Interviewer: We start with a nanobody against a carrier domain-containing protein from Teredinibacter, possibly just one domain of it.

The target: MSEVSVEQRLKELLLKLLEGSVNSDQLAYDTPLINGGLSIDSMVQLRLLNSMEEEFDIEVDDDDVEESVFQNLTTLANYVRSKL

The starting nanobody: QVQLQESGGGLVQAGGSLRLSCAASGSSITPYVMGWYRQAPGKLRELVAAISDKGIALYADSVKGRFTISRDNAKNTVYLQMNSLKAEDTAVYYCNAQALSPYDSDNYWGQGTQVTVSS

This is the structural model for those sequences.
């Protein structure tokens, strides 16, 4: 298994969900996802949560789903790490 | 292979309530994130509410506290309970199913149901 960071694995999932509307070099780990930046909608947010659960074998709690988690890939990665 | 049919739209006075239904056929909605969108004349279609397979729901700010999305996988149906309706809620409401998997591009739309809120 390669040493791909949690951030990079999340980036690859999000790029796939965005289906080519965003290139890899347009999405940095600190790129805002919801307020400005990419402005991903709630459908993409929920699909990303499911992808995180499957990719990292974690369970996302309803109570944890808030804006601070979705700010950027780094905040999402921190959340993933907190559930490992 | 999911076919979506909305119902429950109509004319209602401001402050009133409506419940929209989205009946799915062809396949189960279980592997999908389900959503309600709306489009008023001359405006872009906007997401109103979305619900995951596990029941996690997210809402547009304009409807928080007034609308509730729910799903019943056993009945293959999604609902939108709309309370405290306002004239600005007037739109065609569309049901949408998008695949949970990022490797699946399934995206299905219903034909829409008109909601008209009068003063």
């Amino acid at each position: 298994m390669s040493e791909v960071s949690v951030e990079q694995r999340l980036k690859e999932l999000l790029l796939k969900l965005l289906e080519g509307s965003v290139n890899s070099d347009q999405l940095a780990y600190d790129t805002p996802l919801i307020n400005g930046g990419l402005s991903i909608d709630s459908m993409v947010q929920l699909r990303l949560l499911n992808s995180m659960e499957e990719e990292f074998d974690i369970e996302v709690d309803d109570d944890d789903v808030e804006e601070s988690v979705f700010q950027n890939l780094t905040t999402l990665a921190n959340y993933v790490r907190s559930k490992l | 292979q999911v076919q979506l049919q909305e119902s429950g739209g109509g004319l209602v006075q401001a402050g009133g309530s409506l419940r929209l239904s989205c009946a799915a056929s062809g396949s189960s909605i279980t592997p999908y994130v389900m959503g309600w969108y709306r489009q008023a004349p001359g405006k872009l279609r906007e997401l109103v509410a979305a619900i995951s397979d596990k029941g996690i729901a997210l809402y547009a700010d304009s409807v928080k506290g007034r609308f509730t999305i729910s799903r019943d996988n056993a009945k293959n149906t999604v609902y939108l309970q709309m309370n405290s309706l306002k004239a600005e809620d007037t739109a065609v409401y569309y049901c949408n199913a998008q695949a949970l998997s990022p490797y699946d591009s399934d995206n299905y739309w219903g034909q829409g149901t008109q909601v008209t809120v009068s003063s």

How does it sit?

Designer: Every structure here, and every gain, loss or tie, is computed rather than measured. Numbering is sequential along each chain, not by an antibody scheme.

The binder's V33 in CDR1, framework Y37 and L47, A50 in CDR2 and Q98 in CDR3 gather around target M43. In CDR2, S52, I56 and L58 lie against target L46, while K54 forms a salt bridge with target E53. The CDR3 backbone hydrogen-bonds to target R47, and that loop also reaches target K16, L17, N50 and S51.

Interviewer: In the first round, what does I56P/S101L do to binding strength?

Designer: Predicted strength falls sharply, so the start remains the incumbent, our best design so far. Binder I56 rests on target L46, D62 and V65, and the S101 backbone bonds to target R47. The variant cannot be placed reliably, leaving no new contacts to compare. Proline may distort CDR2, but neither edit is isolated.

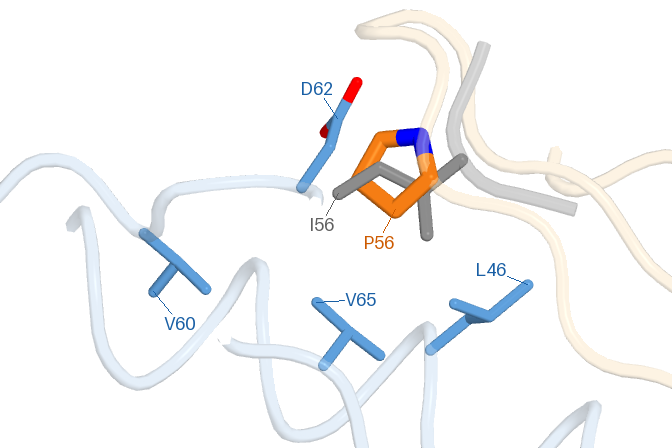
I56P near target L46, V60, D62 and V65, with the old side chain gray, the new one orange and target residues blue. Throughout, dashed lines are the polar contacts of just the one model drawn; the text goes by what most predictions agree on, which may be fewer bonds.

Interviewer: How does the S101D variant bind compared with the incumbent?

Designer: About equally in the prediction, and it is not kept. This CDR3 position gives up its backbone bond to target R47 and only grazes it. The added negative charge finds no salt bridge.

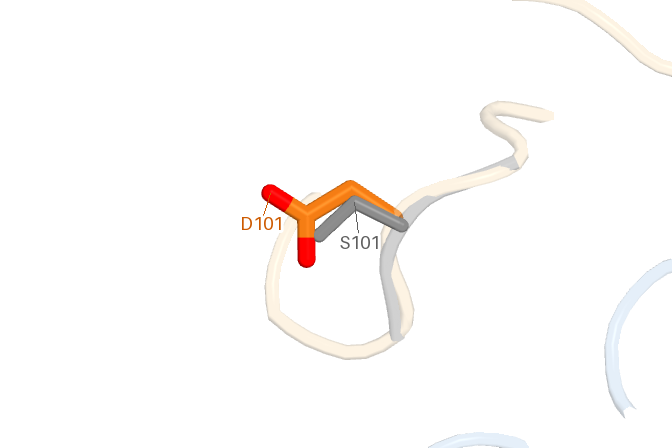
S101D, with no target residue close enough to draw.

Interviewer: Is S52N/D104N likely to reinforce the interaction?

Designer: Yes, it is predicted to, and both edits enter the incumbent. In CDR2, N52 keeps serine's contact with target L46 and adds a hydrogen bond to target N50, as does binder D53. In CDR3, position 104 loses its backbone bond to target R47, and framework Y37 leaves target M43. The longer amide at 52 plausibly reaches where serine cannot, though this round cannot divide the credit.

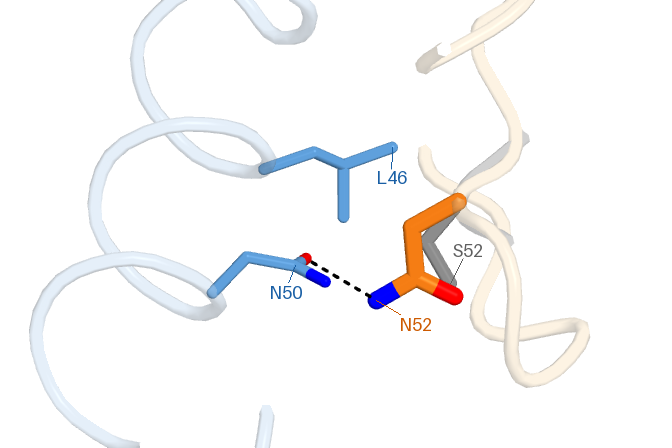
S52N beside target L46 and N50.

Interviewer: Could P102R/Y103E weaken the interaction?

Designer: Yes, modelled binding weakens, and the pair is dropped. In CDR3, R102 trades proline's contacts with target K16, L17 and S51 for a salt bridge to target E55. Binder E103 loses tyrosine's hold on target K16, and the S101 backbone releases target R47. The salt bridge apparently cannot repay those losses.

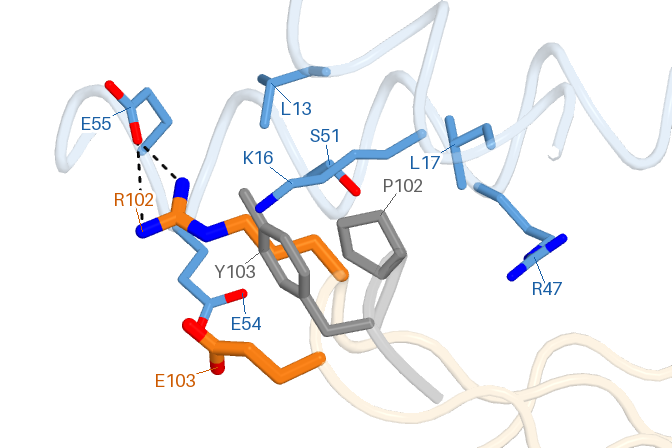
P102R/Y103E with target K16, L17, R47, S51 and E55.

Interviewer: What is the impact of M34L/L58F?

Designer: Computed binding strength decreases, so the incumbent stays. Position 34 in CDR1 only brushes target M43 either way. In CDR2, F58 retains leucine's contacts with target S42, Q45, L46 and V65 and adds F70. However, binder A50 leaves target S42, and binder N52 and D53 lose their bonds to target N50. The larger ring may displace CDR2, though the pairing leaves that open.

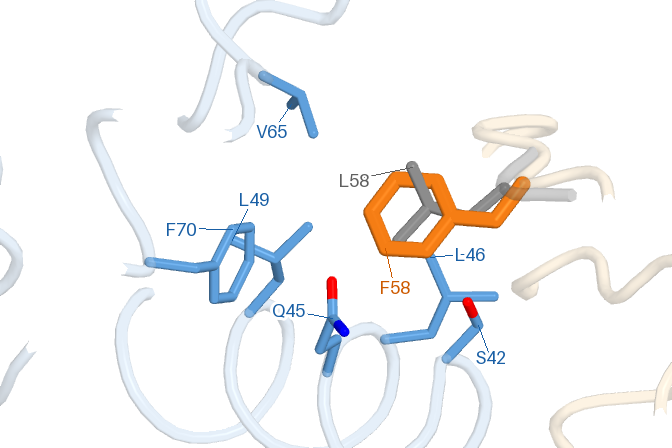
L58F among target S42, Q45, L46, V65 and F70.

Interviewer: How does P102H compare with the incumbent?

Designer: It is expected to bind about as tightly, and is not carried forward. Histidine keeps proline's contacts, reaches target L13 and hydrogen-bonds to target S51. Binder Q98 gains contact with target R47, while binder Y103 loses target K16. Extra contacts need not bring a net gain.

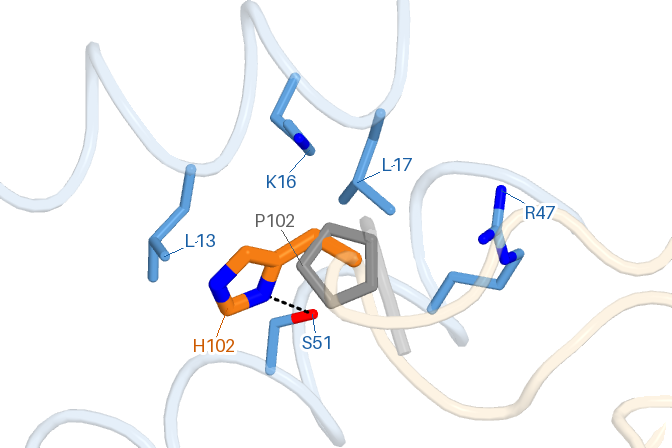
P102H with target L13, K16, L17, R47 and S51.

Interviewer: Is A99E likely to strengthen the interaction?

Designer: No, the prediction has it undermined, and alanine stays. Either residue bonds to target R47 through the CDR3 backbone, so the contacts do not explain the decline.

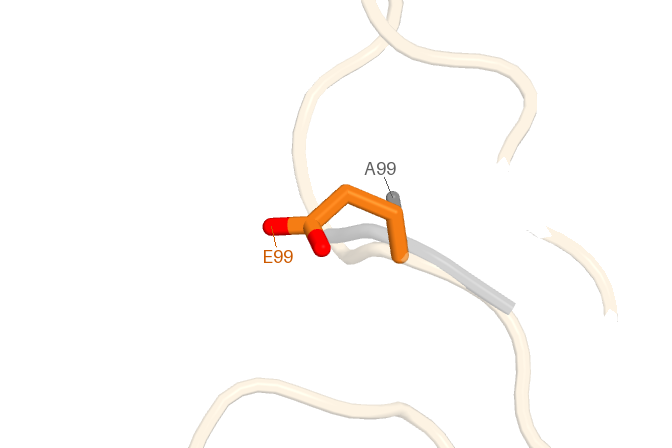
A99E, with no target residue within drawing range.

Interviewer: Could M34L alone weaken binding?

Designer: Unlikely; predicted binding stays similar, and the incumbent keeps methionine. Both side chains merely skim target M43. That points to L58F as the likelier cause of the earlier pair's decline.

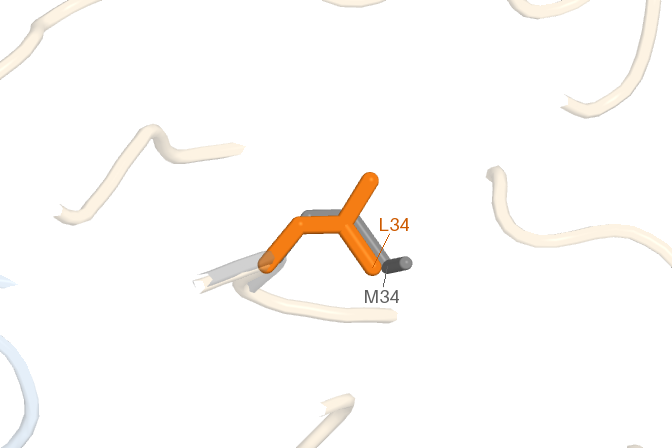
M34L, with no target residue near enough to show.

Interviewer: What does N104E do to binding strength?

Designer: Computed strength is essentially unaffected, and asparagine remains. Glutamate turns a faint contact with target R47 into a backbone hydrogen bond, which suggests that this particular bond counts for little.

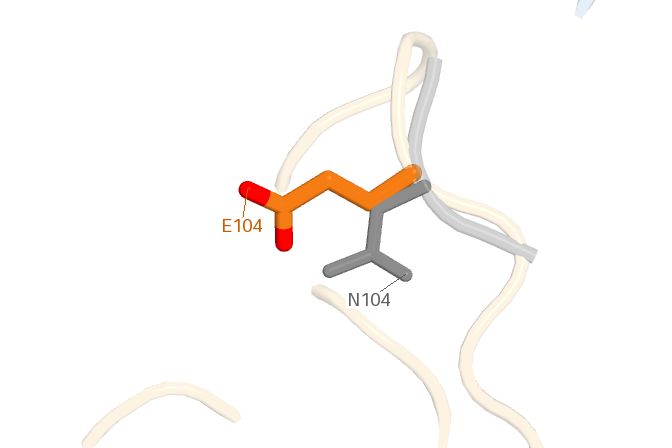
N104E, with no target residue close enough to draw.

Interviewer: How does the P102A variant bind?

Designer: More tightly in the prediction, making it the incumbent. Alanine still lies against target K16 and L17 and gains a backbone hydrogen bond to S51. Binder S101 now bonds to target E54, and binder Y103 reaches target L13. Removing proline's ring frees the backbone NH, and a compact nonpolar replacement may let CDR3 settle without costing its neighbours contacts, as histidine does.

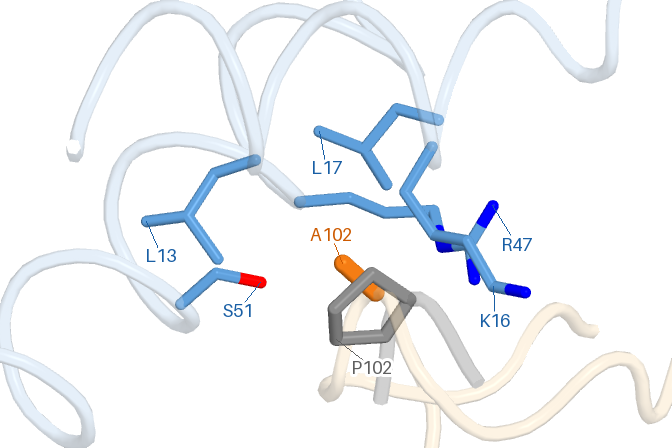
P102A with target L13, K16, L17, R47 and S51.

Interviewer: Would A102I reinforce the interaction?

Designer: No, it is expected to undermine it, so alanine stays. Isoleucine still touches target K16 and L17 but loses the backbone bond to S51. Hydrogen bonds from binder D53, Q98 and S101 to target N50, R47 and E54, respectively, also disappear. Branching next to the backbone may shift the loop.

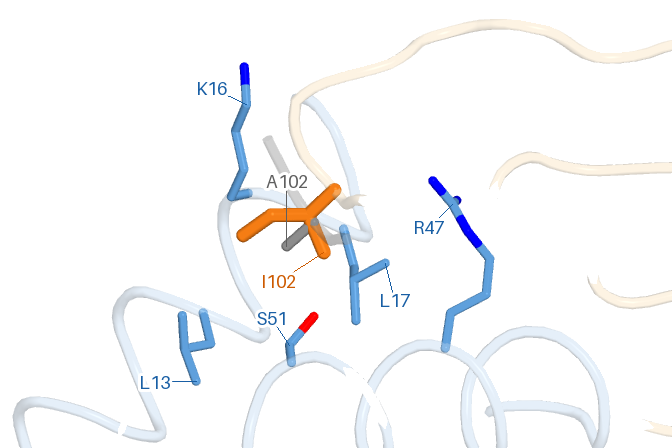
A102I with target L13, K16, L17, R47 and S51.

Interviewer: Could T30V loosen the interaction?

Designer: Probably not; modelled binding is similar, and the edit is left out. Neither residue at this CDR1 position makes lasting contact with the target.

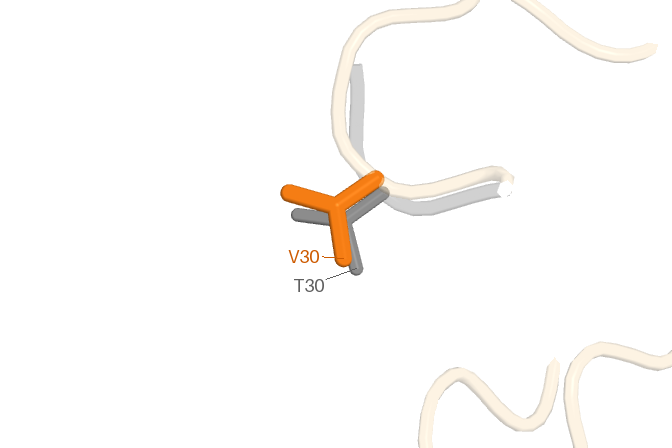
T30V, with no target residue within drawing range.

Interviewer: What is the effect of N52S?

Designer: Predicted binding strength decreases, and asparagine is retained. Serine still meets target L46, but both it and binder D53 lack the hydrogen bonds to target N50. Binder S101 also releases target E54, although the L100 backbone gains a bond to target N50. This reversal isolates position 52 and supports the idea that asparagine's reach matters.

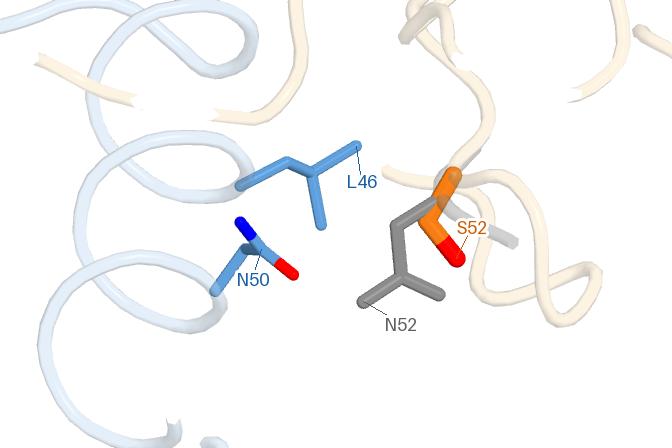
N52S beside target L46 and N50.

Interviewer: How does L58N bind relative to the incumbent?

Designer: Far more weakly, as computed, so leucine stays. Asparagine keeps target S42 but loses Q45 and L46, and binder Q98 loses its hydrogen bond to target R47. A polar amide is probably a poor partner for the nonpolar target L46.

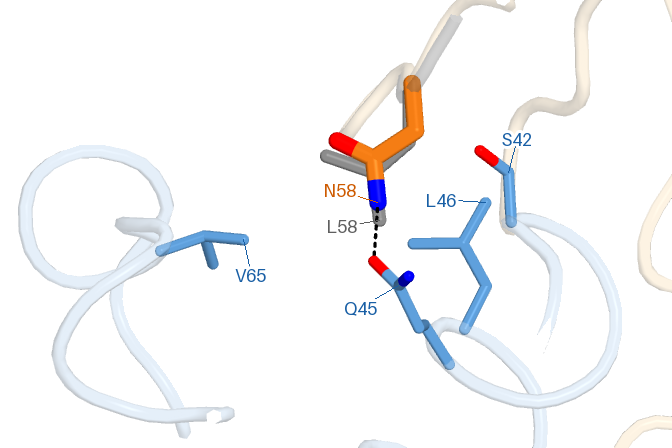
L58N among target S42, Q45, L46 and V65.

Interviewer: Is S101W likely to reinforce binding?

Designer: Yes, predicted binding strengthens, and this becomes the incumbent. Tryptophan gives up serine's hydrogen bond to target E54, keeps the backbone bond to target R47, and spreads over target L13, S51, E54 and E55. Binder L100 adds a backbone bond to target S51. The broad ring plausibly covers the leucine and the glutamates' carbon stems, which serine and aspartate are too short to do.

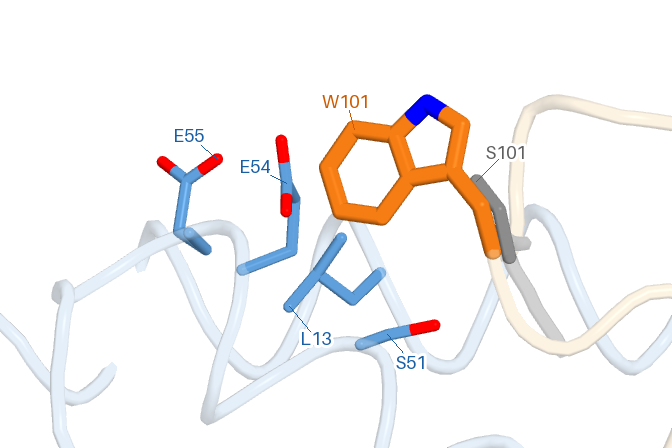
S101W with target L13, S51, E54 and E55.

Interviewer: Could A102S weaken the interaction?

Designer: Yes, the predicted loss is large, and alanine remains. Serine keeps target L17 and the backbone bond to S51, and even reaches target L13. But binder Y103 loses target L13 and K16, and binder L100 loses its bond to target S51. A hydroxyl may sit poorly beside these leucines and unsettle the loop.

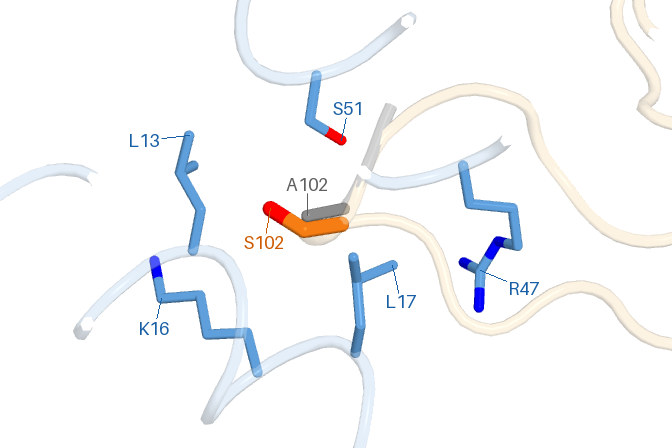
A102S with target L13, K16, L17, R47 and S51.

Interviewer: What does G35M do to binding strength?

Designer: Computed strength drops steeply, and the incumbent stands. Glycine in CDR1 lies just within reach of target M43, whereas the variant has no dependable modelled placement. There may be no room for a long side chain here.

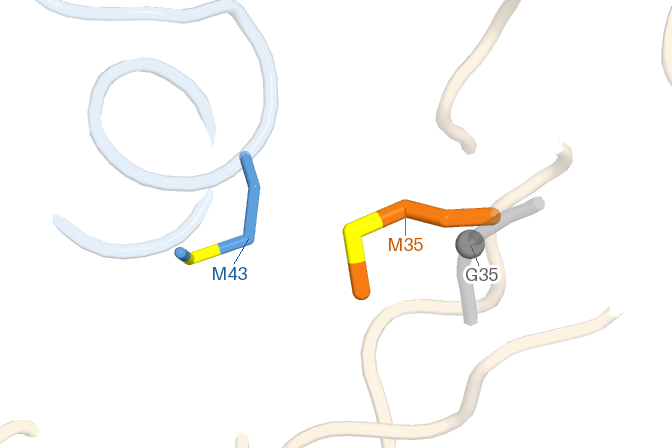
G35M beside target M43.

Interviewer: Which design comes out best overall?

Designer: The one carrying S52N/S101W/P102A/D104N. It is predicted to bind far better than the start, with a confidently modelled interface.

Its sequence: QVQLQESGGGLVQAGGSLRLSCAASGSSITPYVMGWYRQAPGKLRELVAAINDKGIALYADSVKGRFTISRDNAKNTVYLQMNSLKAEDTAVYYCNAQALWAYNSDNYWGQGTQVTVSS

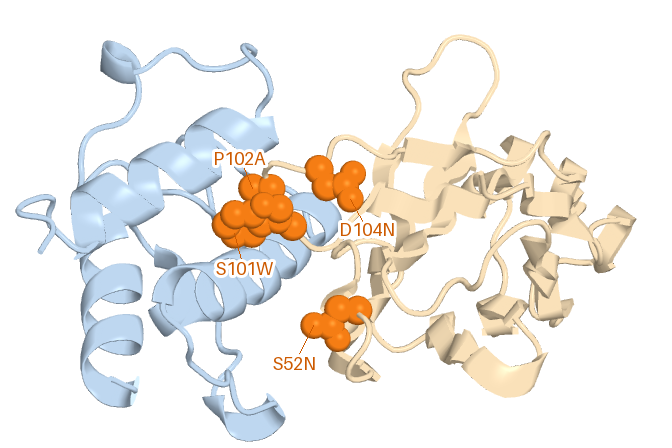
The final complex, with the target pale blue, the binder pale orange and side chains that differ from the start as orange spheres.

Interviewer: What does this target want from a binder?

Designer: The predictions favor nonpolar cover over target M43 and L46, supplied by binder V33, L47, A50, I56 and L58. Beside that patch, they favor asparagine at binder 52, bonding with D53 to target N50, while binder K54 pairs with target E53. In CDR3, Q98 and the backbone hold target R47, and the backbone also bonds to target S51. That loop does best with a broad aromatic at 101 and a small nonpolar residue at 102, leaving Y103 against target L13 and K16.

They disfavor methionine at binder 35, serine at 52, asparagine and probably phenylalanine at 58, glutamate at 99, and isoleucine or serine at 102. I56P/S101L and P102R/Y103E are disfavored as pairs. Throughout, the predictions favor judging a new contact together with what its neighbours lose.